The target was large ribosomal subunit protein eL18: MKRTGSTNSHLRKLISLLKKQERPLWHAVAEELEGPSRKRPHVNLYKIDKYTNDGDIVVVPGKVLGIGKLSHKVTVIALDFSASALNKIRKSGSNALPLTEGINAINKGATVRLMKG

The starting antibody Fv had this sequence: VH: EVQLVQSGAEVKKPGASVKVSCKASGYIFLLYSMHWVRQAPGQGLEWIGGIYILYDETKYRQKFQGRVTMTADTSTSTVYMELSSLRSEDTAVYYCARAGAFFLFSDSGSGFDVWGQGTLVTVSS VL: DVQVTQSPSSLSASVGDRVTITCRSSQSLLNSYGLNALSWYLHKPGKAPQLLIYEADRRASGVPDRFSGSGSGTDFTLTISSLQPEDFATYYCMQSLSFPLTFGQGTKVEIK

Backbone model:
Amino acid sequence: MKRTGSTNSHLRKLISLLKKQERPLWHAVAEELEGPSRKRPHVNLYKIDKYTNDGDIVVVPGKVLGIGKLSHKVTVIALDFSASALNKIRKSGSNALPLTEGINAINKGATVRLMKG
Amino acid sequence: EVQLVQSGAEVKKPGASVKVSCKASGYIFLLYSMHWVRQAPGQGLEWIGGIYILYDETKYRQKFQGRVTMTADTSTSTVYMELSSLRSEDTAVYYCARAGAFFLFSDSGSGFDVWGQGTLVTVSS
Amino acid sequence: DVQVTQSPSSLSASVGDRVTITCRSSQSLLNSYGLNALSWYLHKPGKAPQLLIYEADRRASGVPDRFSGSGSGTDFTLTISSLQPEDFATYYCMQSLSFPLTFGQGTKVEIK
């Protein structure tokens, strides 16, 4: 059972919206977010860098952490970012977006990767 | 194309109310907050309030609390601002503006990236 | 409430000039992510405002490279490196750290 409070209420509304999207990607993200918060992925920048190419879009249904760096330009969409990760993404000329913006921003034809670890 | 289209100019008498509409298109309406900003003649920009549509939450500047109501109709992708007990100093151009997306756990400094064309509201006796 | 104050209130400049406008906040605008919740807008009479800079130093989509933002905490600067004819307008900073959202009083940039 999700806890009460504005953050938990906001998360429940986000999950409901993700389930209404047509793309299966967003349904997979919703499933990850429905689980316990301690089980959500934490993904460091070095892993994102390793598994992406310039221009890629990556979705993390959890938190992006700041170990490593990005050597090319990517768009990183996540539930949350550490301050270190967000700063490094901005400095590398890459984009960091919340999940809500990711729903709106993803166009057909772009390579989109779901990263869980 | 992302667009915000506002209702037309209004002329009102003191004590009346006005309801301005802002119709959004070209993006997922529910995912962005909508804000209202006005500019009275010879004055700067003044934030009135905003509505966080996904969360069904509103925030108003204190001076407008009790006189302003902001609502959203998701079926038409339209936000409304109603301002009551109008005074001559409420004469202004009223803009709707969307704020960029926000992180679940905090607001960011994303600013107002798309604006409506403005609606002139004139309050005169 | 967080107040933001711009300087100068107005200035006269020629095409090609470097223009600097400052915005000072009554308290730090750094959020919990270490980002500054400050944005800059251009506003011409009869037109809607246009976002230029967000997060203190990021250019909005479609904004020319001559516009740049800098600063952190309480002191912020908008710089136009080489003023163009279309840049004569009123400029506003806005803080978005806390409600109510507040604009600076504006800086009018006029042709000399």

Every structure here was predicted, and every statement about binding rests on a computed assessment of those structures, with nothing measured.

The first variant combined H:Y27V and L:R58D (H: and L: mark the heavy and light chains, each numbered sequentially; target residues have no prefix). Predicted binding was greatly reduced against the starting design, our reference. H:Y27 had only grazed N104, whereas L:R58 had hydrogen-bonded to N95 and rested against R90 despite their like charges. Aspartate might have seemed a natural partner for R90, but the variant could not be placed reliably on the target, so the cause remained unclear.

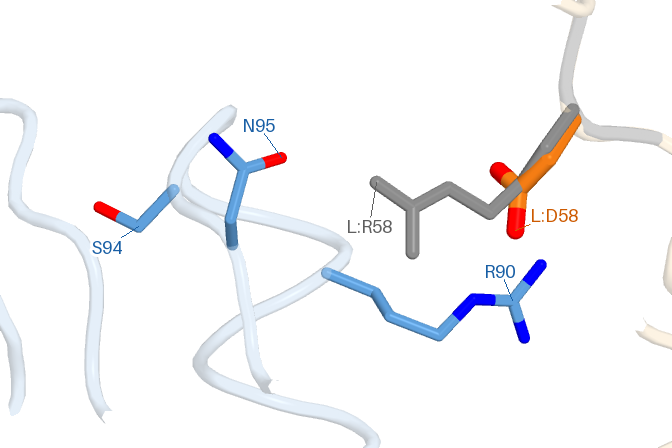
L:R58D is overlaid on the reference pose, with the old side chain gray, the new one orange, and target residues R90, S94 and N95 blue. Here and below, any dashes link polar atoms that lie close in one sampled model; only those that persist from model to model count as bonds in the text.

Next came H:L104Q with L:L35E, which was predicted to destabilize the complex severely. H:L104 had nestled against H10, L11 and L79, and L:L35 against L86 and R90. No dependable pose emerged, but both edits put polar groups where leucine had met leucine, plausibly spoiling hydrophobic packing.

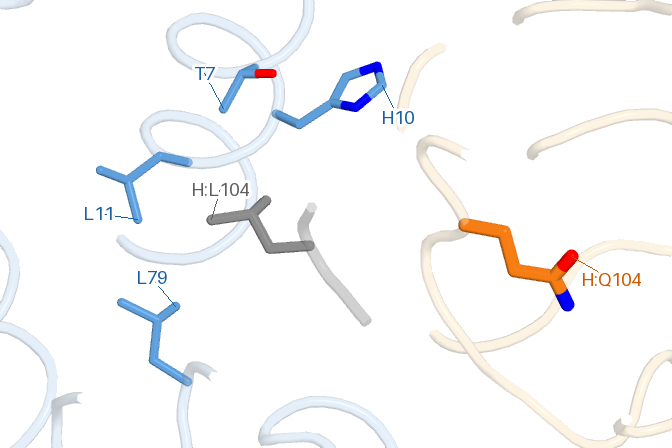
H:L104Q is overlaid on the reference pose near T7, H10, L11 and L79.

The pairing of H:L31W and L:E55Y was predicted to be highly damaging. H:L31 had sat among L17, T100, I103 and N104, while L:E55 had formed a salt bridge with R90. Tryptophan may have been too bulky, and tyrosine lacked the negative charge, but without a trustworthy pose neither explanation could be checked.

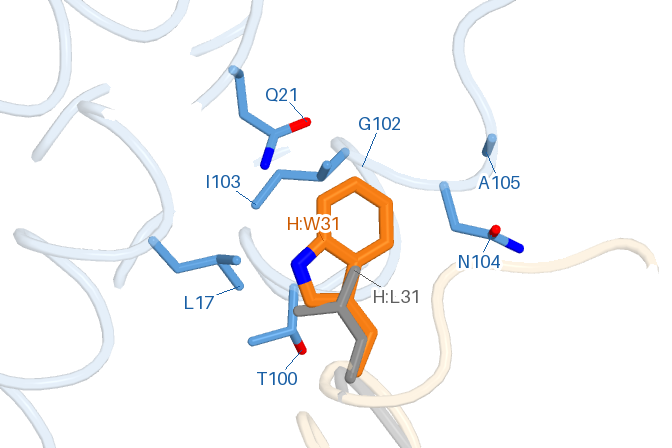
H:L31W is overlaid on the reference pose among L17, T100, I103 and N104.

With H:Y32W and H:F105N, predicted binding was sharply reduced. H:Y32 had packed against and hydrogen-bonded to E101 and N104, and H:F105 had covered T7, L79 and D80. The variant's placement was uncertain. A larger ring at the polar site, or the loss of a ring in CDR-H3, could have been responsible.

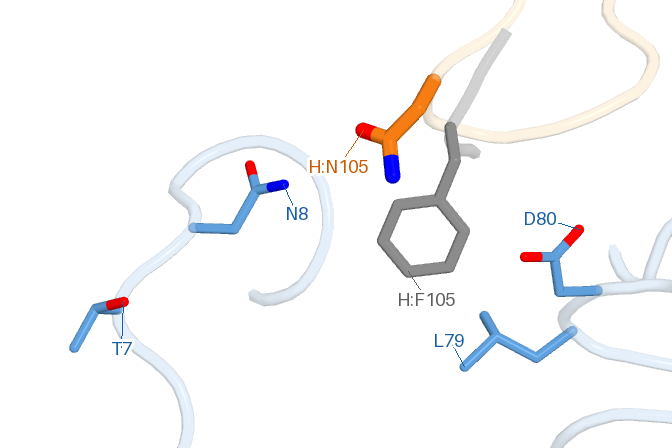
H:F105N is shown with T7, L79 and D80.

The variant carrying H:Y32H and H:G111P was predicted to stabilize the complex greatly, and it became the reference. The smaller histidine kept a hydrogen bond to N104 but gave up tyrosine's packing and its bond to E101, while H:L104 lost contact with L79. Position H:111 made no steady target contact as either residue. The contacts therefore did not explain the gain. Proline may have stiffened CDR-H3, though neither edit was tested alone.

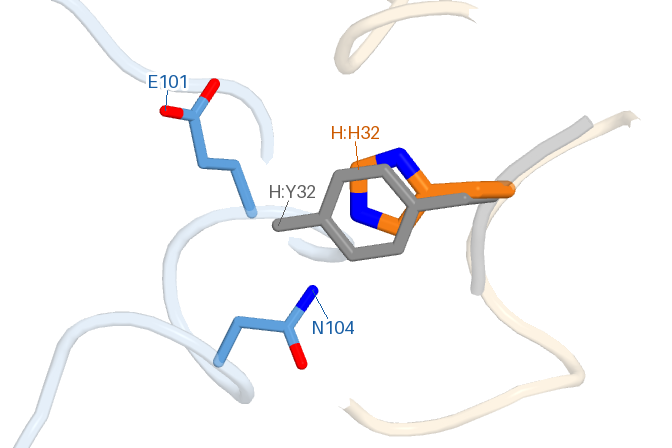
H:Y32H is shown beside E101 and N104.

On that background, H:E57L with L:S98F was predicted to be very damaging. H:E57 had leaned on H10 and hydrogen-bonded to it, and leucine did neither. L:F98 settled against M1 and K2, where serine had only brushed M1, and new hydrogen bonds appeared from other binder residues to M1 and R3. Contacts with this possibly flexible end of the target may have been a poor exchange for the bond to H10.

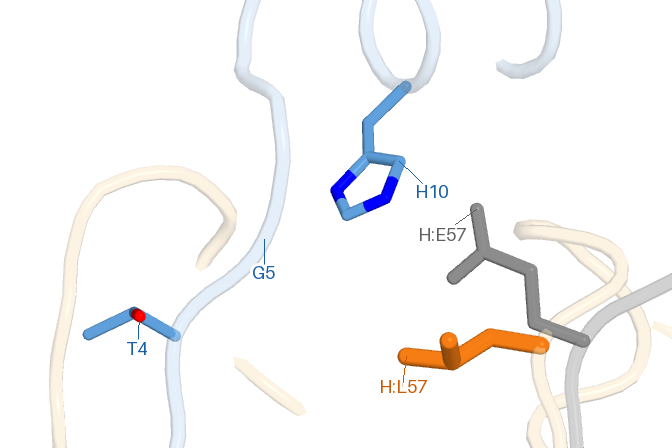
H:E57L is shown with T4, G5 and H10.

H:E57L was then paired with L:L35F, and predicted binding was greatly reduced. The leucine hardly reached H10, the phenylalanine simply retained the contact with L86, and H:I28 lost its backbone hydrogen bond to N104. Two poor variants sharing H:E57L suggested that H10 favored a polar partner, although each carried a second edit.

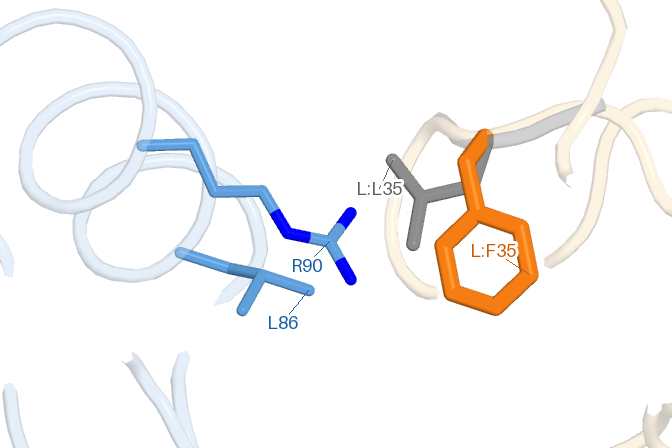
L:L35F is shown next to L86 and R90.

Together, H:I28P and H:Y52V were predicted to destabilize the complex strongly. Proline still touched N104, but lost isoleucine's packing on I103 and the backbone hydrogen bond to N104, consistent with its lack of an amide hydrogen. In CDR-H2, the short valine gave up tyrosine's contact with R3. The losses also spread, as H:L54 parted from K13 and H:A101 from P98.

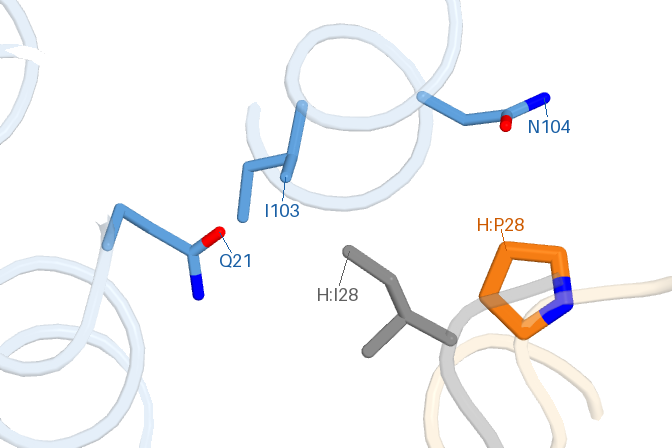
H:I28P is shown with Q21, I103 and N104.

The combination of H:L31T and H:M34I was predicted to be advantageous, and both edits entered the reference. Leucine had touched L17, T100 and I103. Threonine kept T100 and added packing and a hydrogen bond with N104, while neighboring H:L30 took over L17. Elsewhere, H:L104 regained L79 and H:A101 lost P98. A small hydroxyl side chain plausibly suited this partly polar helix surface, but H:M34I, without steady target contact before or after, could have helped indirectly.

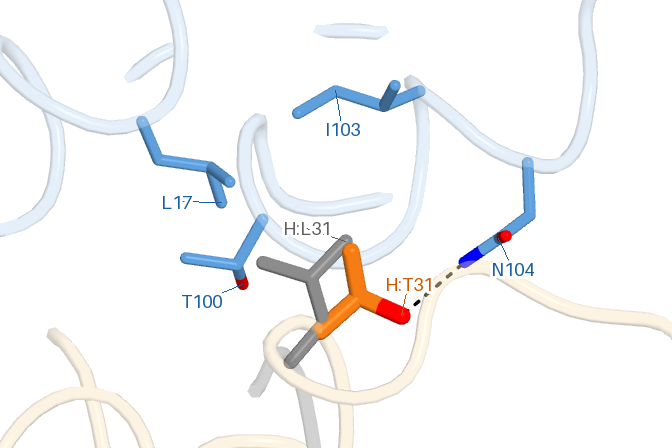
H:L31T is shown among L17, T100, I103 and N104.

For H:L54W with L:Y33L, predicted binding was much reduced. H:L54 had lain against K13 and L17. Tryptophan also reached L14 and T100 and hydrogen-bonded to H10 and, through the backbone, K13. Yet H:L30 lost L17, H:Y55 lost its packing on K13, and H:E57 lost its bond to H10, as if the large ring had displaced its neighbors. Meanwhile, L:Y33L exchanged a hydrogen bond to D80 and packing on L86 for contact with A83. New bonds from L:R58 to S94 and N95 apparently did not compensate.

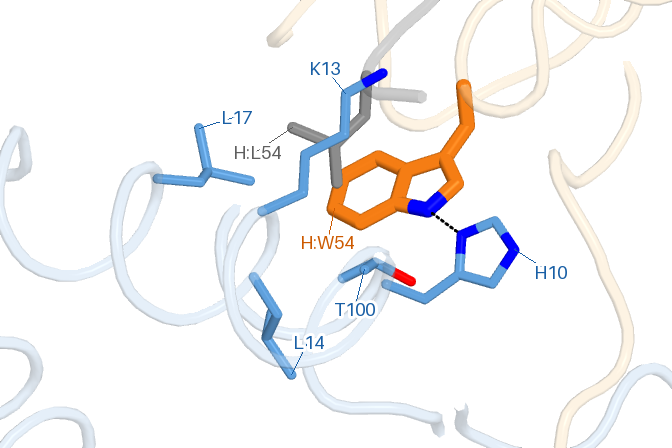
H:L54W is shown with H10, K13, L14, L17 and T100.

Combining H:L54W with H:A101R was predicted to be severely damaging. Tryptophan again spread across K13, L14, L17 and T100, and the same neighboring contacts disappeared, which strengthened the case for crowding. Arginine lost alanine's backbone hydrogen bond to E101 and merely skimmed A96, L97, P98 and E101. Gains elsewhere, including H:I28 against L17, seemed insufficient.

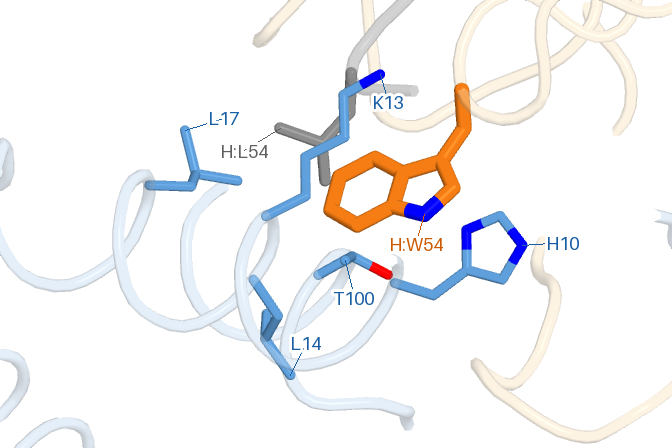
H:L54W is shown in this variant beside H10, K13, L14, L17 and T100.

The variant with H:L54Y and H:A101Q was predicted to destabilize the complex greatly. Tyrosine preserved the packing on K13 and L17, and glutamine preserved the backbone bond to E101. H:Y55 gained a backbone bond to K13, while H:L104 slipped off L79. These modest shifts did not account for so large an effect, although an aromatic residue at H:54 had again accompanied a poor result.

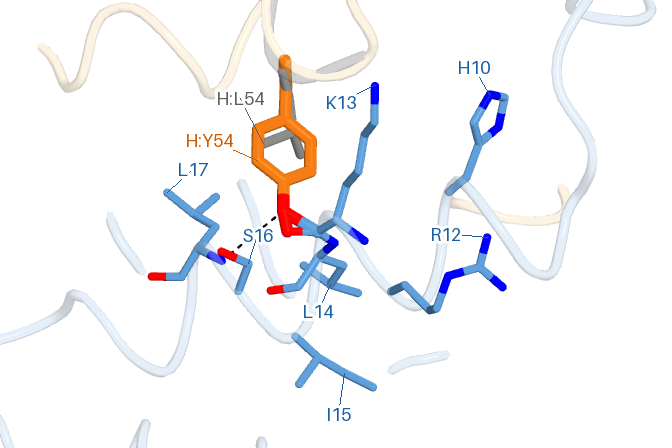
H:L54Y is shown along the helix bearing H10, K13, L14 and L17.

Introducing H:F105Y and L:L35D reduced predicted binding steeply. In this reference's model, H:F105 lay against F81, L86 and P98, a different patch from its starting one, and L:L35 also touched L86. The variant had no reliable pose, but burying a hydroxyl and a carboxylate against such a nonpolar surface would probably have been costly.

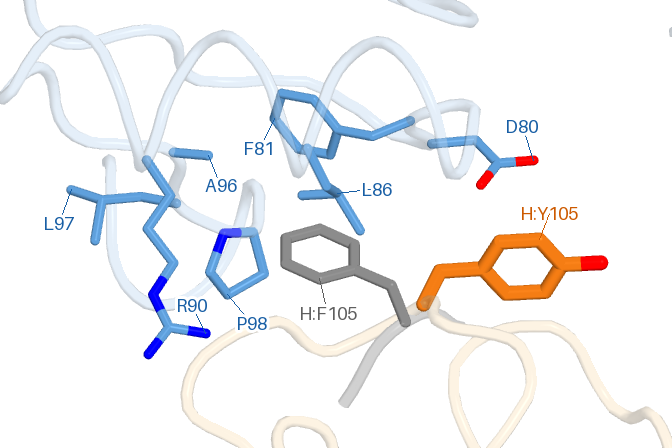
H:F105Y is shown with D80, F81, L86 and P98.

The edits H:F102Y and L:S96G were predicted to be tolerated, leaving modelled binding essentially unchanged, and were not carried forward. Neither original residue had held a steady target contact. Tyrosine just brushed P98 and T100, glycine made no lasting contact, and H:H32 gained a hydrogen bond to E101. Both positions seemed peripheral enough to absorb these edits.

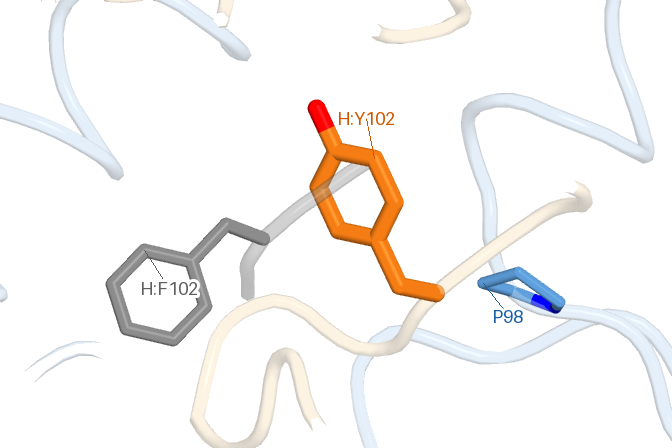
H:F102Y is shown near P98, with the reference binder overlaid on the variant's pose.

With H:I28H and H:A101L, predicted binding was improved, and this variant became the reference. Histidine retained the packing on I103 and the backbone bond to N104, and added contact with L17 and a hydrogen bond to Q21. H:T31 also picked up I103. Leucine at H:101 lost the backbone bond to E101 and scarcely met T100. The contacts pointed toward histidine, whose ring can both pack and hydrogen-bond, but the two edits were not separated.

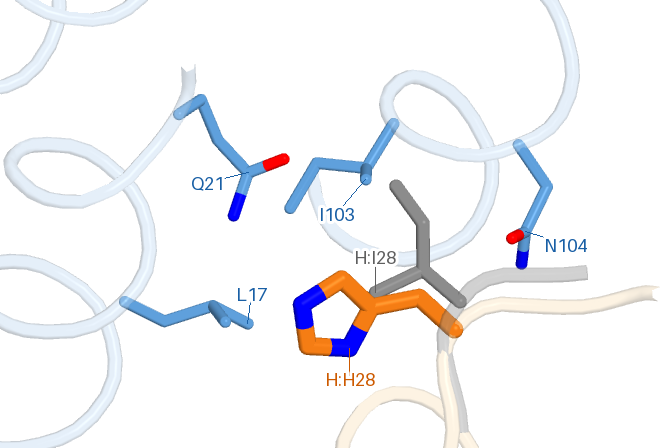
H:I28H is shown with L17, Q21, I103 and N104.

That variant was the best overall, with a confidently modelled interface and greatly improved predicted binding over the start. It carried H:I28H, H:L31T, H:Y32H, H:M34I, H:A101L and H:G111P: VH: EVQLVQSGAEVKKPGASVKVSCKASGYHFLTHSIHWVRQAPGQGLEWIGGIYILYDETKYRQKFQGRVTMTADTSTSTVYMELSSLRSEDTAVYYCARAGLFFLFSDSGSPFDVWGQGTLVTVSS VL: DVQVTQSPSSLSASVGDRVTITCRSSQSLLNSYGLNALSWYLHKPGKAPQLLIYEADRRASGVPDRFSGSGSGTDFTLTISSLQPEDFATYYCMQSLSFPLTFGQGTKVEIK

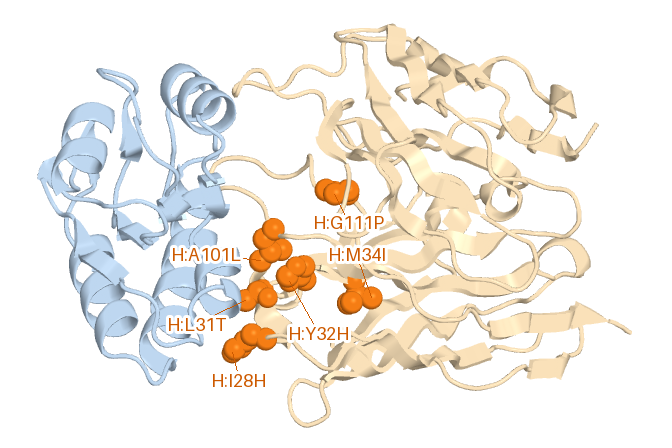
The final complex is shown with the target pale blue, the binder pale orange, and side chains that differ from the start as orange spheres.

So what did this target want from a binder? In CDR-H1, the predictions favored moderately sized side chains able to hydrogen-bond: H:H28 toward Q21, H:T31 toward N104 and H:H32 toward E101, with H:L30 covering L17. In CDR-H2, they favored leucine at H:54 against K13 and L17, with H:Y55 and H:E57 beside H10. Hydrophobic packing came from H:F103 on F81, L86 and P98, H:L104 on H10, L11 and L79, H:F105 on T7 and D80, and L:L35 on L86. L:Y33 supplied a hydrogen bond to D80, and L:E55 a salt bridge to R90.

Since the edits came in pairs, the warnings remained inferences. The predictions disfavored tryptophan at H:31 or H:32, aromatics at H:54, proline at H:28, leucine at H:57, more polar residues at H:104 or H:105, and acidic or aromatic residues at L:35. Extra contacts generally looked worthwhile only when the neighboring ones survived.